Substitutions in a minibinder directed at a GrpB family protein

A strand leucine, flanked by proline and glycine, marked the site on the target, a GrpB family protein. The site also took in a glycine-containing loop and several helices bearing both charged and nonpolar side chains.

Target sequence: MKNKRKVEVIDYQSDWKKKFEDEAEILREILKDIIVDIHHIGSTAIPNIKAKPIIDILIEVKEIDKVDQFNDKLIQQGYIPLGENGIPNRRFFIKGDDINRTHHVHIFQTGNPEIARHIRFRDYLINHPDEAKAYSDLKDELAKKYPYNIEEYIKGKDHFIKEIDQKATKER

Starting minibinder, 64 residues: QEYTYEELRKRRIEGLTRQLAELVERFKNSSDEEFRKKLAIMMKRLISRLEEGGKHFEPFVHIV

Predicted structure:
Amino acid sequence: MKNKRKVEVIDYQSDWKKKFEDEAEILREILKDIIVDIHHIGSTAIPNIKAKPIIDILIEVKEIDKVDQFNDKLIQQGYIPLGENGIPNRRFFIKGDDINRTHHVHIFQTGNPEIARHIRFRDYLINHPDEAKAYSDLKDELAKKYPYNIEEYIKGKDHFIKEIDQKATKER
Amino acid sequence: QEYTYEELRKRRIEGLTRQLAELVERFKNSSDEEFRKKLAIMMKRLISRLEEGGKHFEPFVHIV
Repeated sequence: MKNKRKVEVIDYQSDWKKKFEDEAEILREILKDIIVDIHHIGSTAIPNIKAKPIIDILIEVKEIDKVDQFNDKLIQQGYIPLGENGIPNRRFFIKGDDINRTHHVHIFQTGNPEIARHIRFRDYLINHPDEAKAYSDLKDELAKKYPYNIEEYIKGKDHFIKEIDQKATKER
Repeated sequence: QEYTYEELRKRRIEGLTRQLAELVERFKNSSDEEFRKKLAIMMKRLISRLEEGGKHFEPFVHIV
């Protein structure tokens, strides 16, 4: 049990918007010389759906290579710099420990297609409550089916996420 | 092109290894005791993630 963290999703919390806004103010000040924009993304940015209670923050910057100069300031704020962490041309940071993880920060350079992809995914589900509910129910079902198998939980969402991504691209 | 879960996990292990080396160098070159303490905590967490084989990959593999 200790070596396998339970996959838990919780009901939407109205304070997630404030948690994003408070942290975004801090990050904007740290990165003020290179930041272009900052967005609340992921499931906590979509009202009325279940999510793991981790605030995902997407930051657009002018030059991705210049992010590394700010790692010391981000460390002082409690962020662990994880580099690309598997996604090319990203800088990824986590705040909080494995029990009380609070924030994920994803930083991309202007023009990186991941920026628009994340924003379109969020906005599509905000504007399609029936599909947002279906996503919420799927996550709840998968967490119950695979409470200690994060890999199967992630795989179980993949098809749905790809379908939404395609629909979001076509809608605009 | 789509990345498989195993390809993303391998890339994460490689990235964690590079990041750990970076933090070790920052630790060696810093004289700020409070900063060194934060680095030591972060290095321990990176080592733990490597020992788990990078299995803490988050959802939305194709979105994030």

All structures, and all gains, losses and unchanged outcomes, were computed rather than measured. Each step was made on the template, the best design up to that point, and substitutions were carried forward only where stated.

In step 1, F35->H replaced a phenylalanine in the binder's second helix that lay against target D72, I75 and Q76. The predicted effect was negative. The variant could not be placed reliably, so its contacts were unknown, but the smaller, more polar ring may have covered target I75 less well.

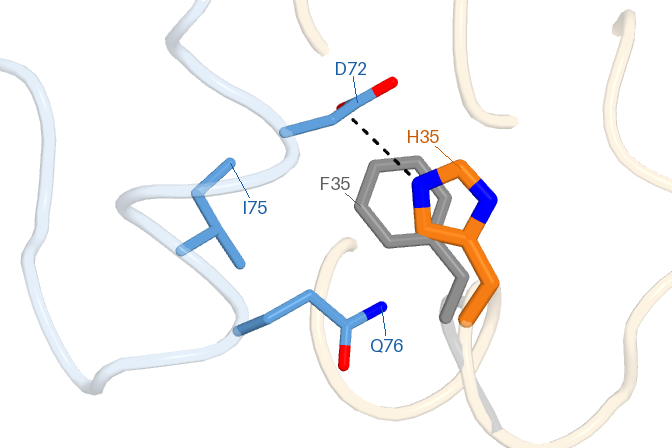
F35->H with target D72, I75 and Q76, showing the old side chain in gray, the new one in orange and target residues in blue. Only one of the repeated predictions is pictured each time, with dashes for its possible hydrogen bonds; some don't hold up in repeat predictions, and the text doesn't count them.

Step 2, F57->I, altered a residue in the binder's C-terminal loop that rested on target I154. The modelled interaction was essentially unchanged. Isoleucine still met I154 and also reached target E151, suggesting that this contact did not require a ring.

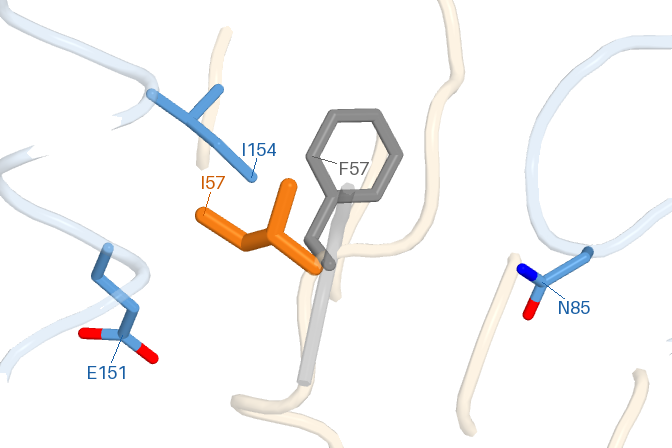
F57->I with target N85, E151 and I154.

Step 3 made I63->W in the same loop, where isoleucine touched target H118 and I161 and hydrogen-bonded to H118 through its backbone. The calculation showed no clear preference. Tryptophan only grazed target I154, K157, D158 and I161. New contacts elsewhere may have compensated, including a salt bridge from binder E52 to target K2.

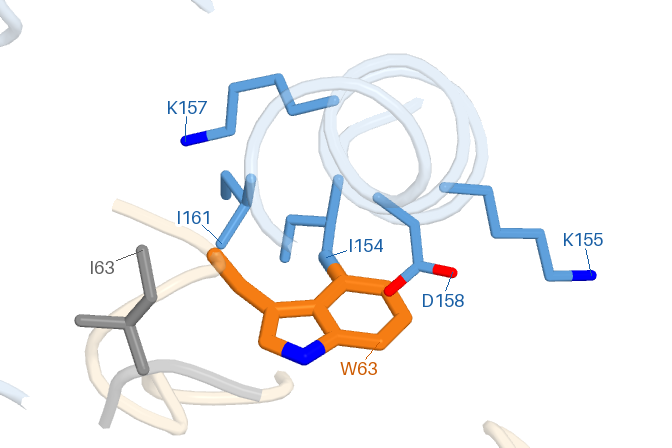
I63->W with target I154, K157, D158 and I161, the old binder superposed on the new pose.

In step 4, E58->T removed a binder loop glutamate that formed a salt bridge with target R101. The substitution was expected to enhance affinity and entered the template. Threonine itself only brushed target I154, but binder R11 gained a salt bridge to target E84, binder R12 a hydrogen bond to target N85, and binder L16 contact with target L82. The benefit may therefore have come from better seating of the first helix.

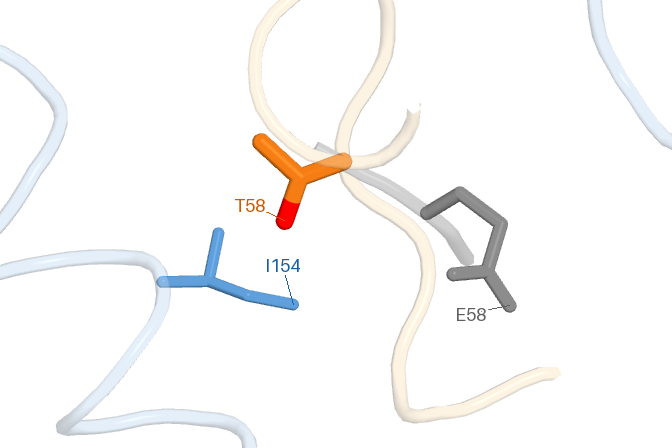
E58->T with target I154, the old binder superposed on the new pose.

Step 5, G15->E, added a side chain where the binder's first helix had no persistent target contact. The modelled interface deteriorated. Glutamate hydrogen-bonded to the backbone of target E84 and N85 but lay close to the negative charge of E84, while binder L16 and L46 lost target L82. Charge repulsion and added bulk probably outweighed the new bonds.

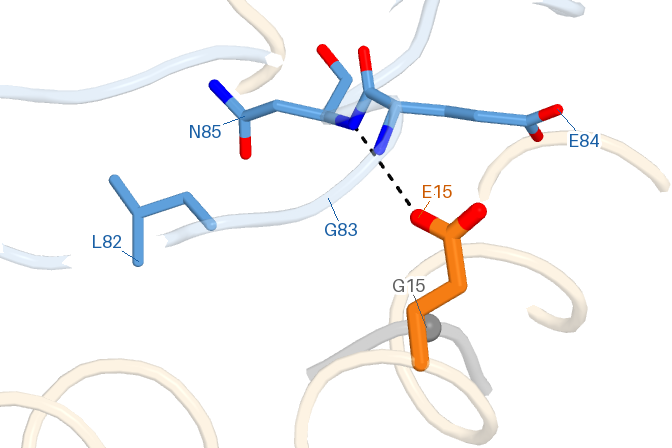
G15->E with target L82, G83, E84 and N85.

Step 6 introduced F57->D at a binder phenylalanine that now lay against target G86 and I87. The predicted effect was neutral. The pose shifted, and aspartate formed a salt bridge with target R101 and touched target I150. These gains may have been offset by lost packing at target L82 and R117.

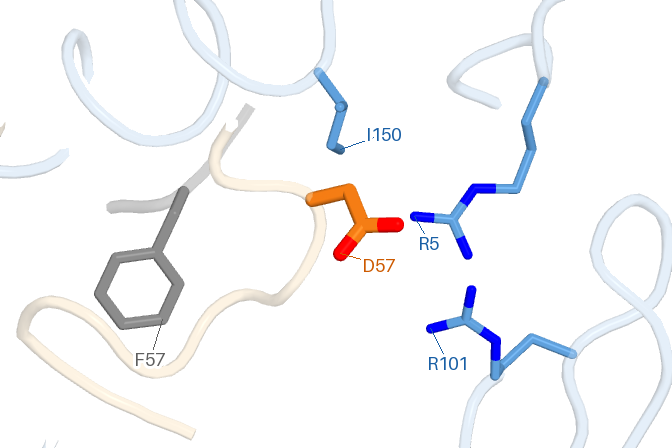
F57->D with target R5, R101 and I150, the old binder superposed on the new pose.

In step 7, K38->Y replaced a lysine in the binder's second helix that hydrogen-bonded to the backbone and side chain of target Q76. The calculation disfavored it. Tyrosine made only glancing contact with target I75, and binder L16 lost target L82. A rigid ring probably fitted this target helix less well than a flexible, positively charged chain.

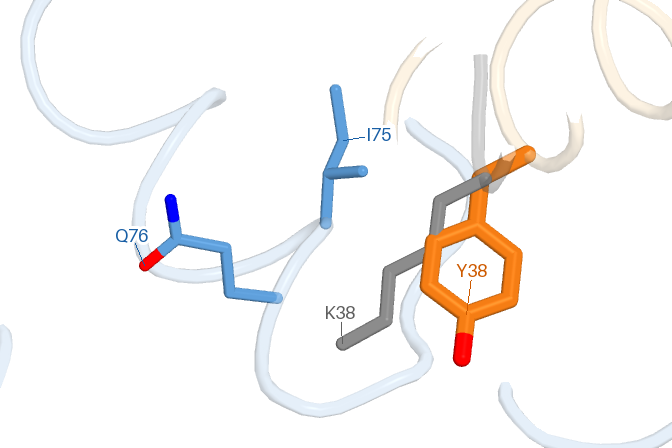
K38->Y with target I75 and Q76.

Step 8, F57->Q, again replaced the binder ring that contacted target G86 and I87. Predicted affinity stayed about level. Glutamine merely skimmed target I150 and I154. With nonpolar, acidic and neutral polar replacements all tolerated, this side chain appeared to contribute little.

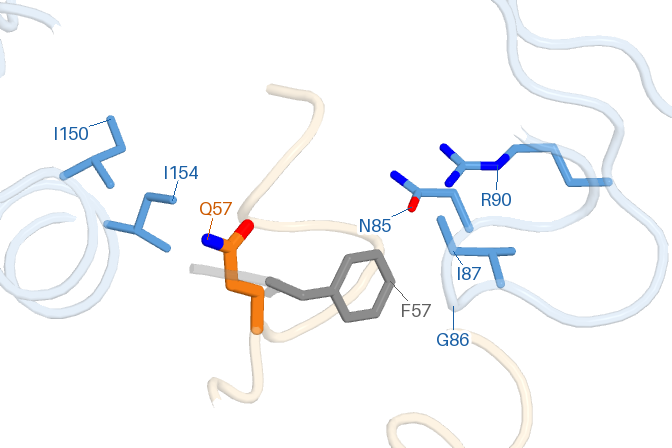
F57->Q with target G86, I87, I150 and I154.

Step 9 combined M42->A in the binder's second helix with V61->T in its C-terminal loop. Methionine had contacted target I75 and I80, and valine target I154, K157, D158 and I161. The modelled interaction became much stronger, and both substitutions were kept. Alanine retained target I80, and threonine target D158 and I161. Alanine may have relieved crowding, and a hydroxyl may have suited the acidic D158, but the contacts alone did not explain so large a gain, and neither substitution was tested separately.

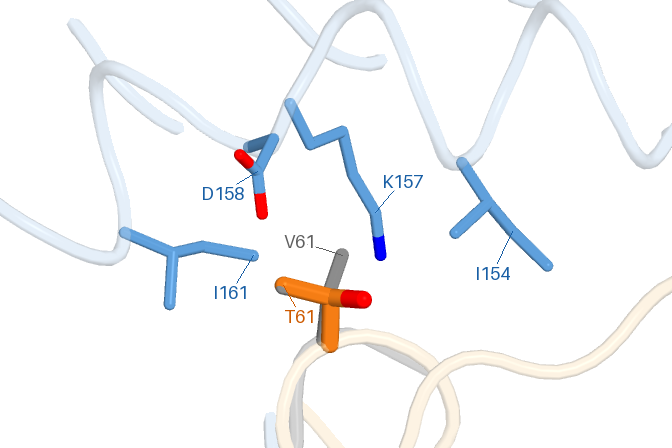
V61->T with target I154, K157, D158 and I161.

In step 10, H62->D changed a binder loop histidine that leaned on target I154. The modelled interface was neither better nor worse. Aspartate scarcely reached I154, implying that the histidine's contact had mattered little.

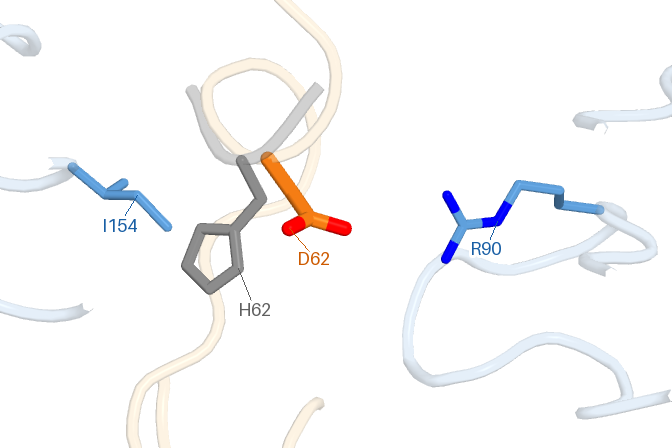
H62->D with target R90 and I154.

Step 11 made R45->H in the binder's second helix. Arginine had touched target I80 and D97, hydrogen-bonded to the target G96 backbone and paired with target D98, while lying near the positively charged target R101. The calculation favored the substitution, and it joined the template. Histidine lay against target I80 and I94. A compact, largely uncharged ring plausibly suited these nonpolar strand residues and eased repulsion from R101, repaying the lost polar bonds.

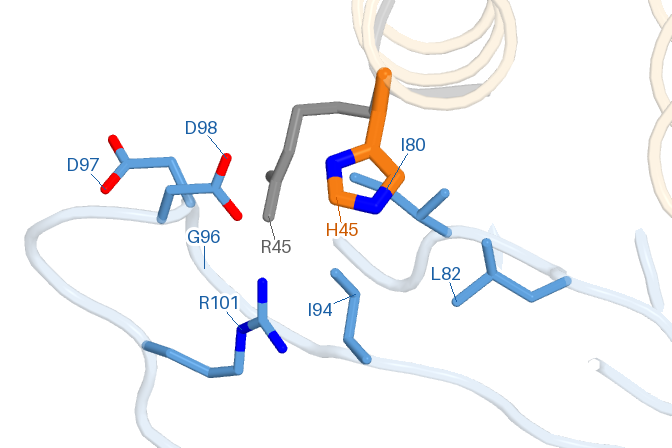
R45->H with target I80, I94, G96, D97, D98 and R101.

Step 12, L16->V, shortened a leucine in the binder's first helix that met target L82. This was expected to reduce affinity. Valine made no lasting target contact, presumably for lack of reach, and the salt bridge between binder R49 and target D98 also disappeared.

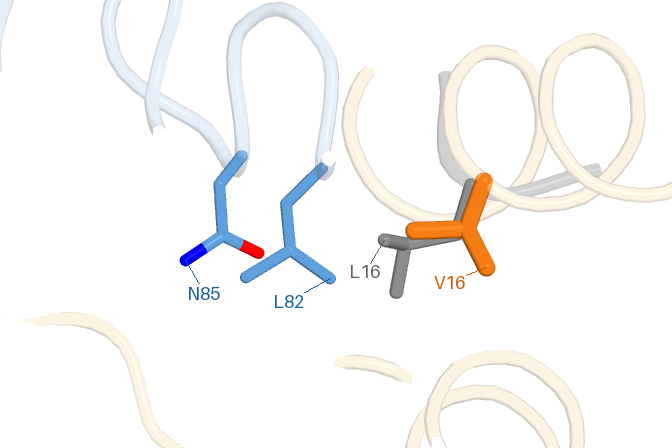
L16->V with target L82 and N85.

In step 13, L8->Y enlarged a residue in the binder's first helix that sat against target P88. The calculation rated the two designs about equally. Tyrosine kept the same contact, so the proline apparently accepted either an aliphatic or an aromatic partner.

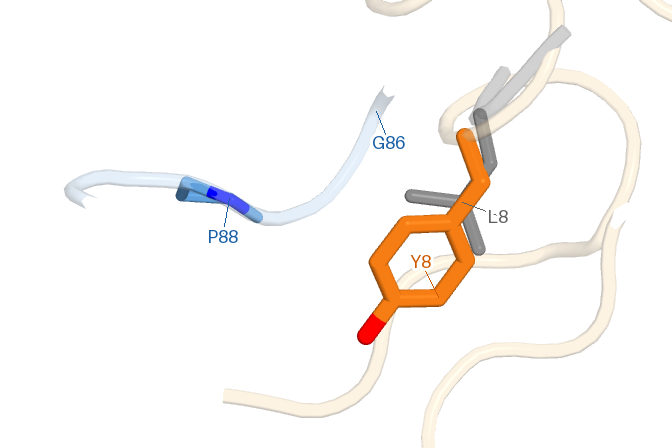
L8->Y with target G86 and P88.

Step 14, R12->N, replaced an arginine in the same helix that lay along target N85 and G86 and hydrogen-bonded to N85. The predicted effect was positive, and the variant became the template. Asparagine hardly touched that loop, but target N85 gained a hydrogen bond from binder R49 and a backbone-to-backbone bond with binder T58. Binder L23 also reached target I75, although binder L16 lost target L82. The shorter side chain may have freed the loop to engage other parts of the binder.

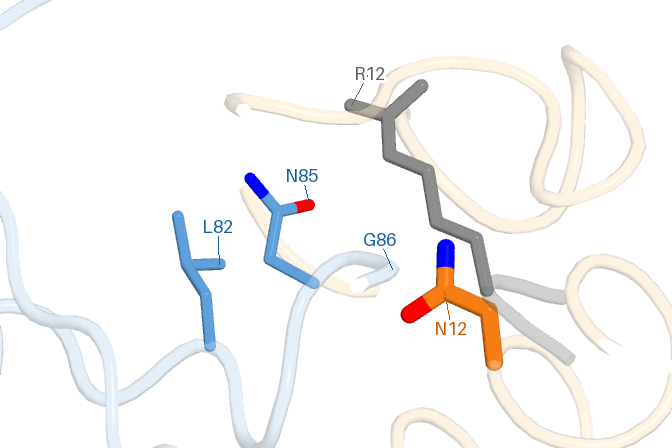
R12->N with target L82, N85 and G86.

In step 15, R49->V removed an arginine in the binder's second helix that hydrogen-bonded to target N85 and lay near target R101. Little change in affinity was predicted. Valine had no stable target contact, and binder T58 lost its backbone bond to N85, while binder N12 engaged target N85 and G86. Those new contacts and reduced charge repulsion may have balanced the losses.

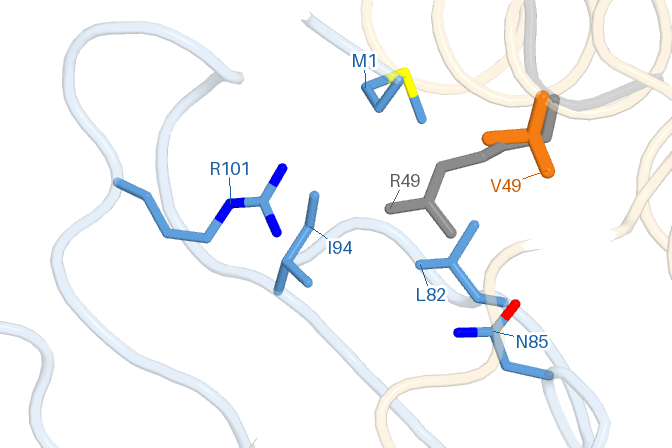
R49->V with target L82, N85, I94 and R101.

Step 16 paired N12->S with F60->D. The binder's asparagine had only grazed target N85 and G86, whereas its loop phenylalanine had nestled among target R117, H118, F121, I161 and D165. The modelled interaction weakened. Serine hydrogen-bonded to the target G86 backbone, aspartate only brushed target I154, and binder T58 lost its bonds to target N85. Exchanging a well-packed ring for a small acid was the likelier cause, although the two effects were not separated.

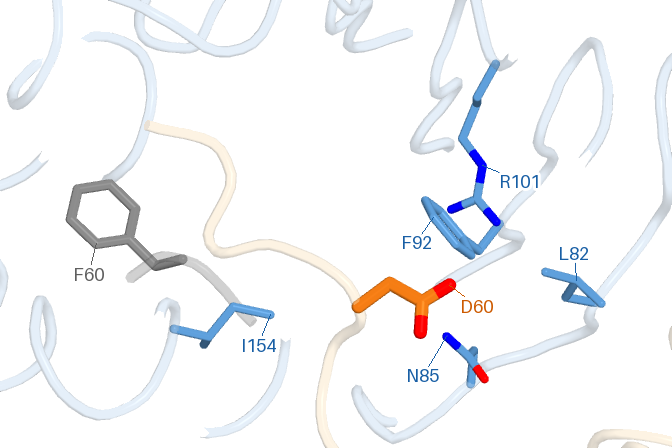
F60->D with target L82, N85, F92, R101 and I154, the old binder superposed on the new pose.

Step 17 combined Q19->A and K38->R, one in each binder helix. Glutamine had hydrogen-bonded to target N71 and touched target P81, while lysine had contacted target I75 and Q76 and bonded to the latter's backbone. The net predicted effect was neutral. Alanine lost contact with the target and arginine kept only I75, but binder L16 and R49 gained packing against target L82, which may have made up the difference.

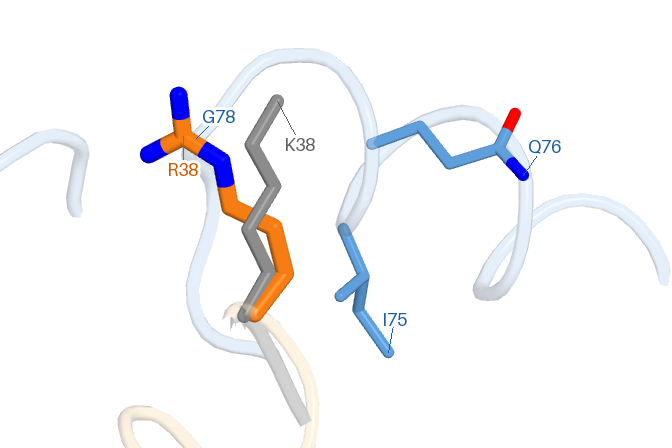
K38->R with target I75, Q76 and G78.

In step 18, Q19->R replaced the same binder glutamine beside target N71 and P81. The modelled interaction held about steady. Arginine formed a salt bridge with target D68 but approached target R91, so attraction and repulsion may have roughly cancelled.

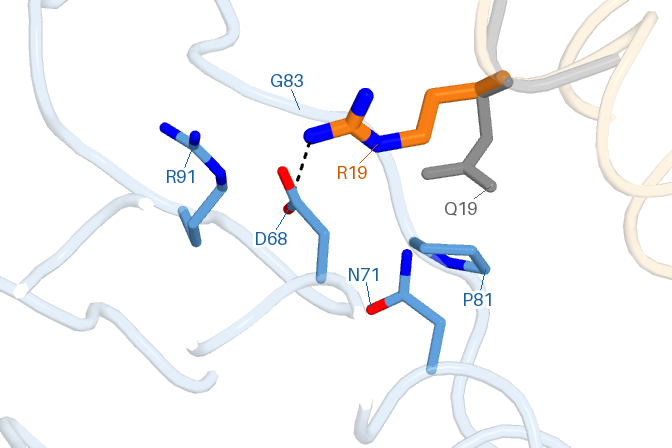
Q19->R with target D68, N71, P81 and R91.

The best design was that of step 14, carrying R12->N, M42->A, R45->H, E58->T and V61->T. The calculation strongly favored it over the start, and its interface was predicted with confidence.

Final sequence: QEYTYEELRKRNIEGLTRQLAELVERFKNSSDEEFRKKLAIAMKHLISRLEEGGKHFTPFTHIV

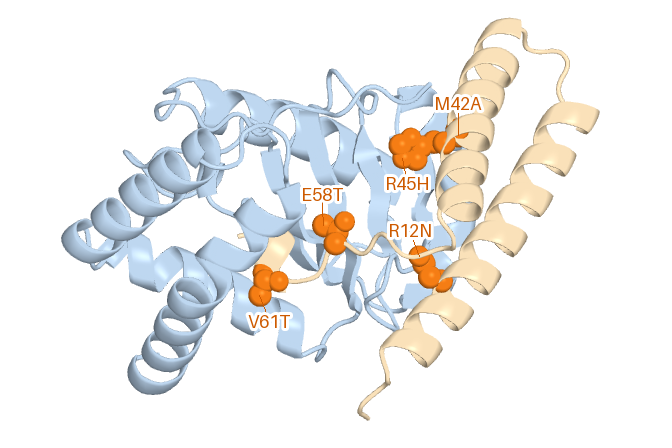
The final complex, with the target in pale blue, the binder in pale orange and side chains that differ from the start as orange spheres.

Overall, the predictions favored nonpolar packing supported by compact polar side chains. Phenylalanine was preferred to histidine at binder position 35, against target I75, and a flexible, positively charged residue suited binder position 38. Binder F60 lay among target H118, F121 and I161 and appeared worth keeping, although it was changed only in a pair. Along the target strands bearing I80, L82 and I94, the calculation favored histidine at binder position 45 and, in the template tested, leucine over valine at 16. Near target N85 it favored binder N12 and T58 over long charged residues, and binder A42 and T61 were strongly favored together.

Binder positions 8, 19, 49, 57, 62 and 63 tolerated the replacements tried, and a new salt bridge was no guarantee of higher predicted affinity. The predictions argued against glutamate at binder position 15, beside target E84, against tyrosine at 38 and, less certainly, against trading the aromatic ring at 60 for an acid.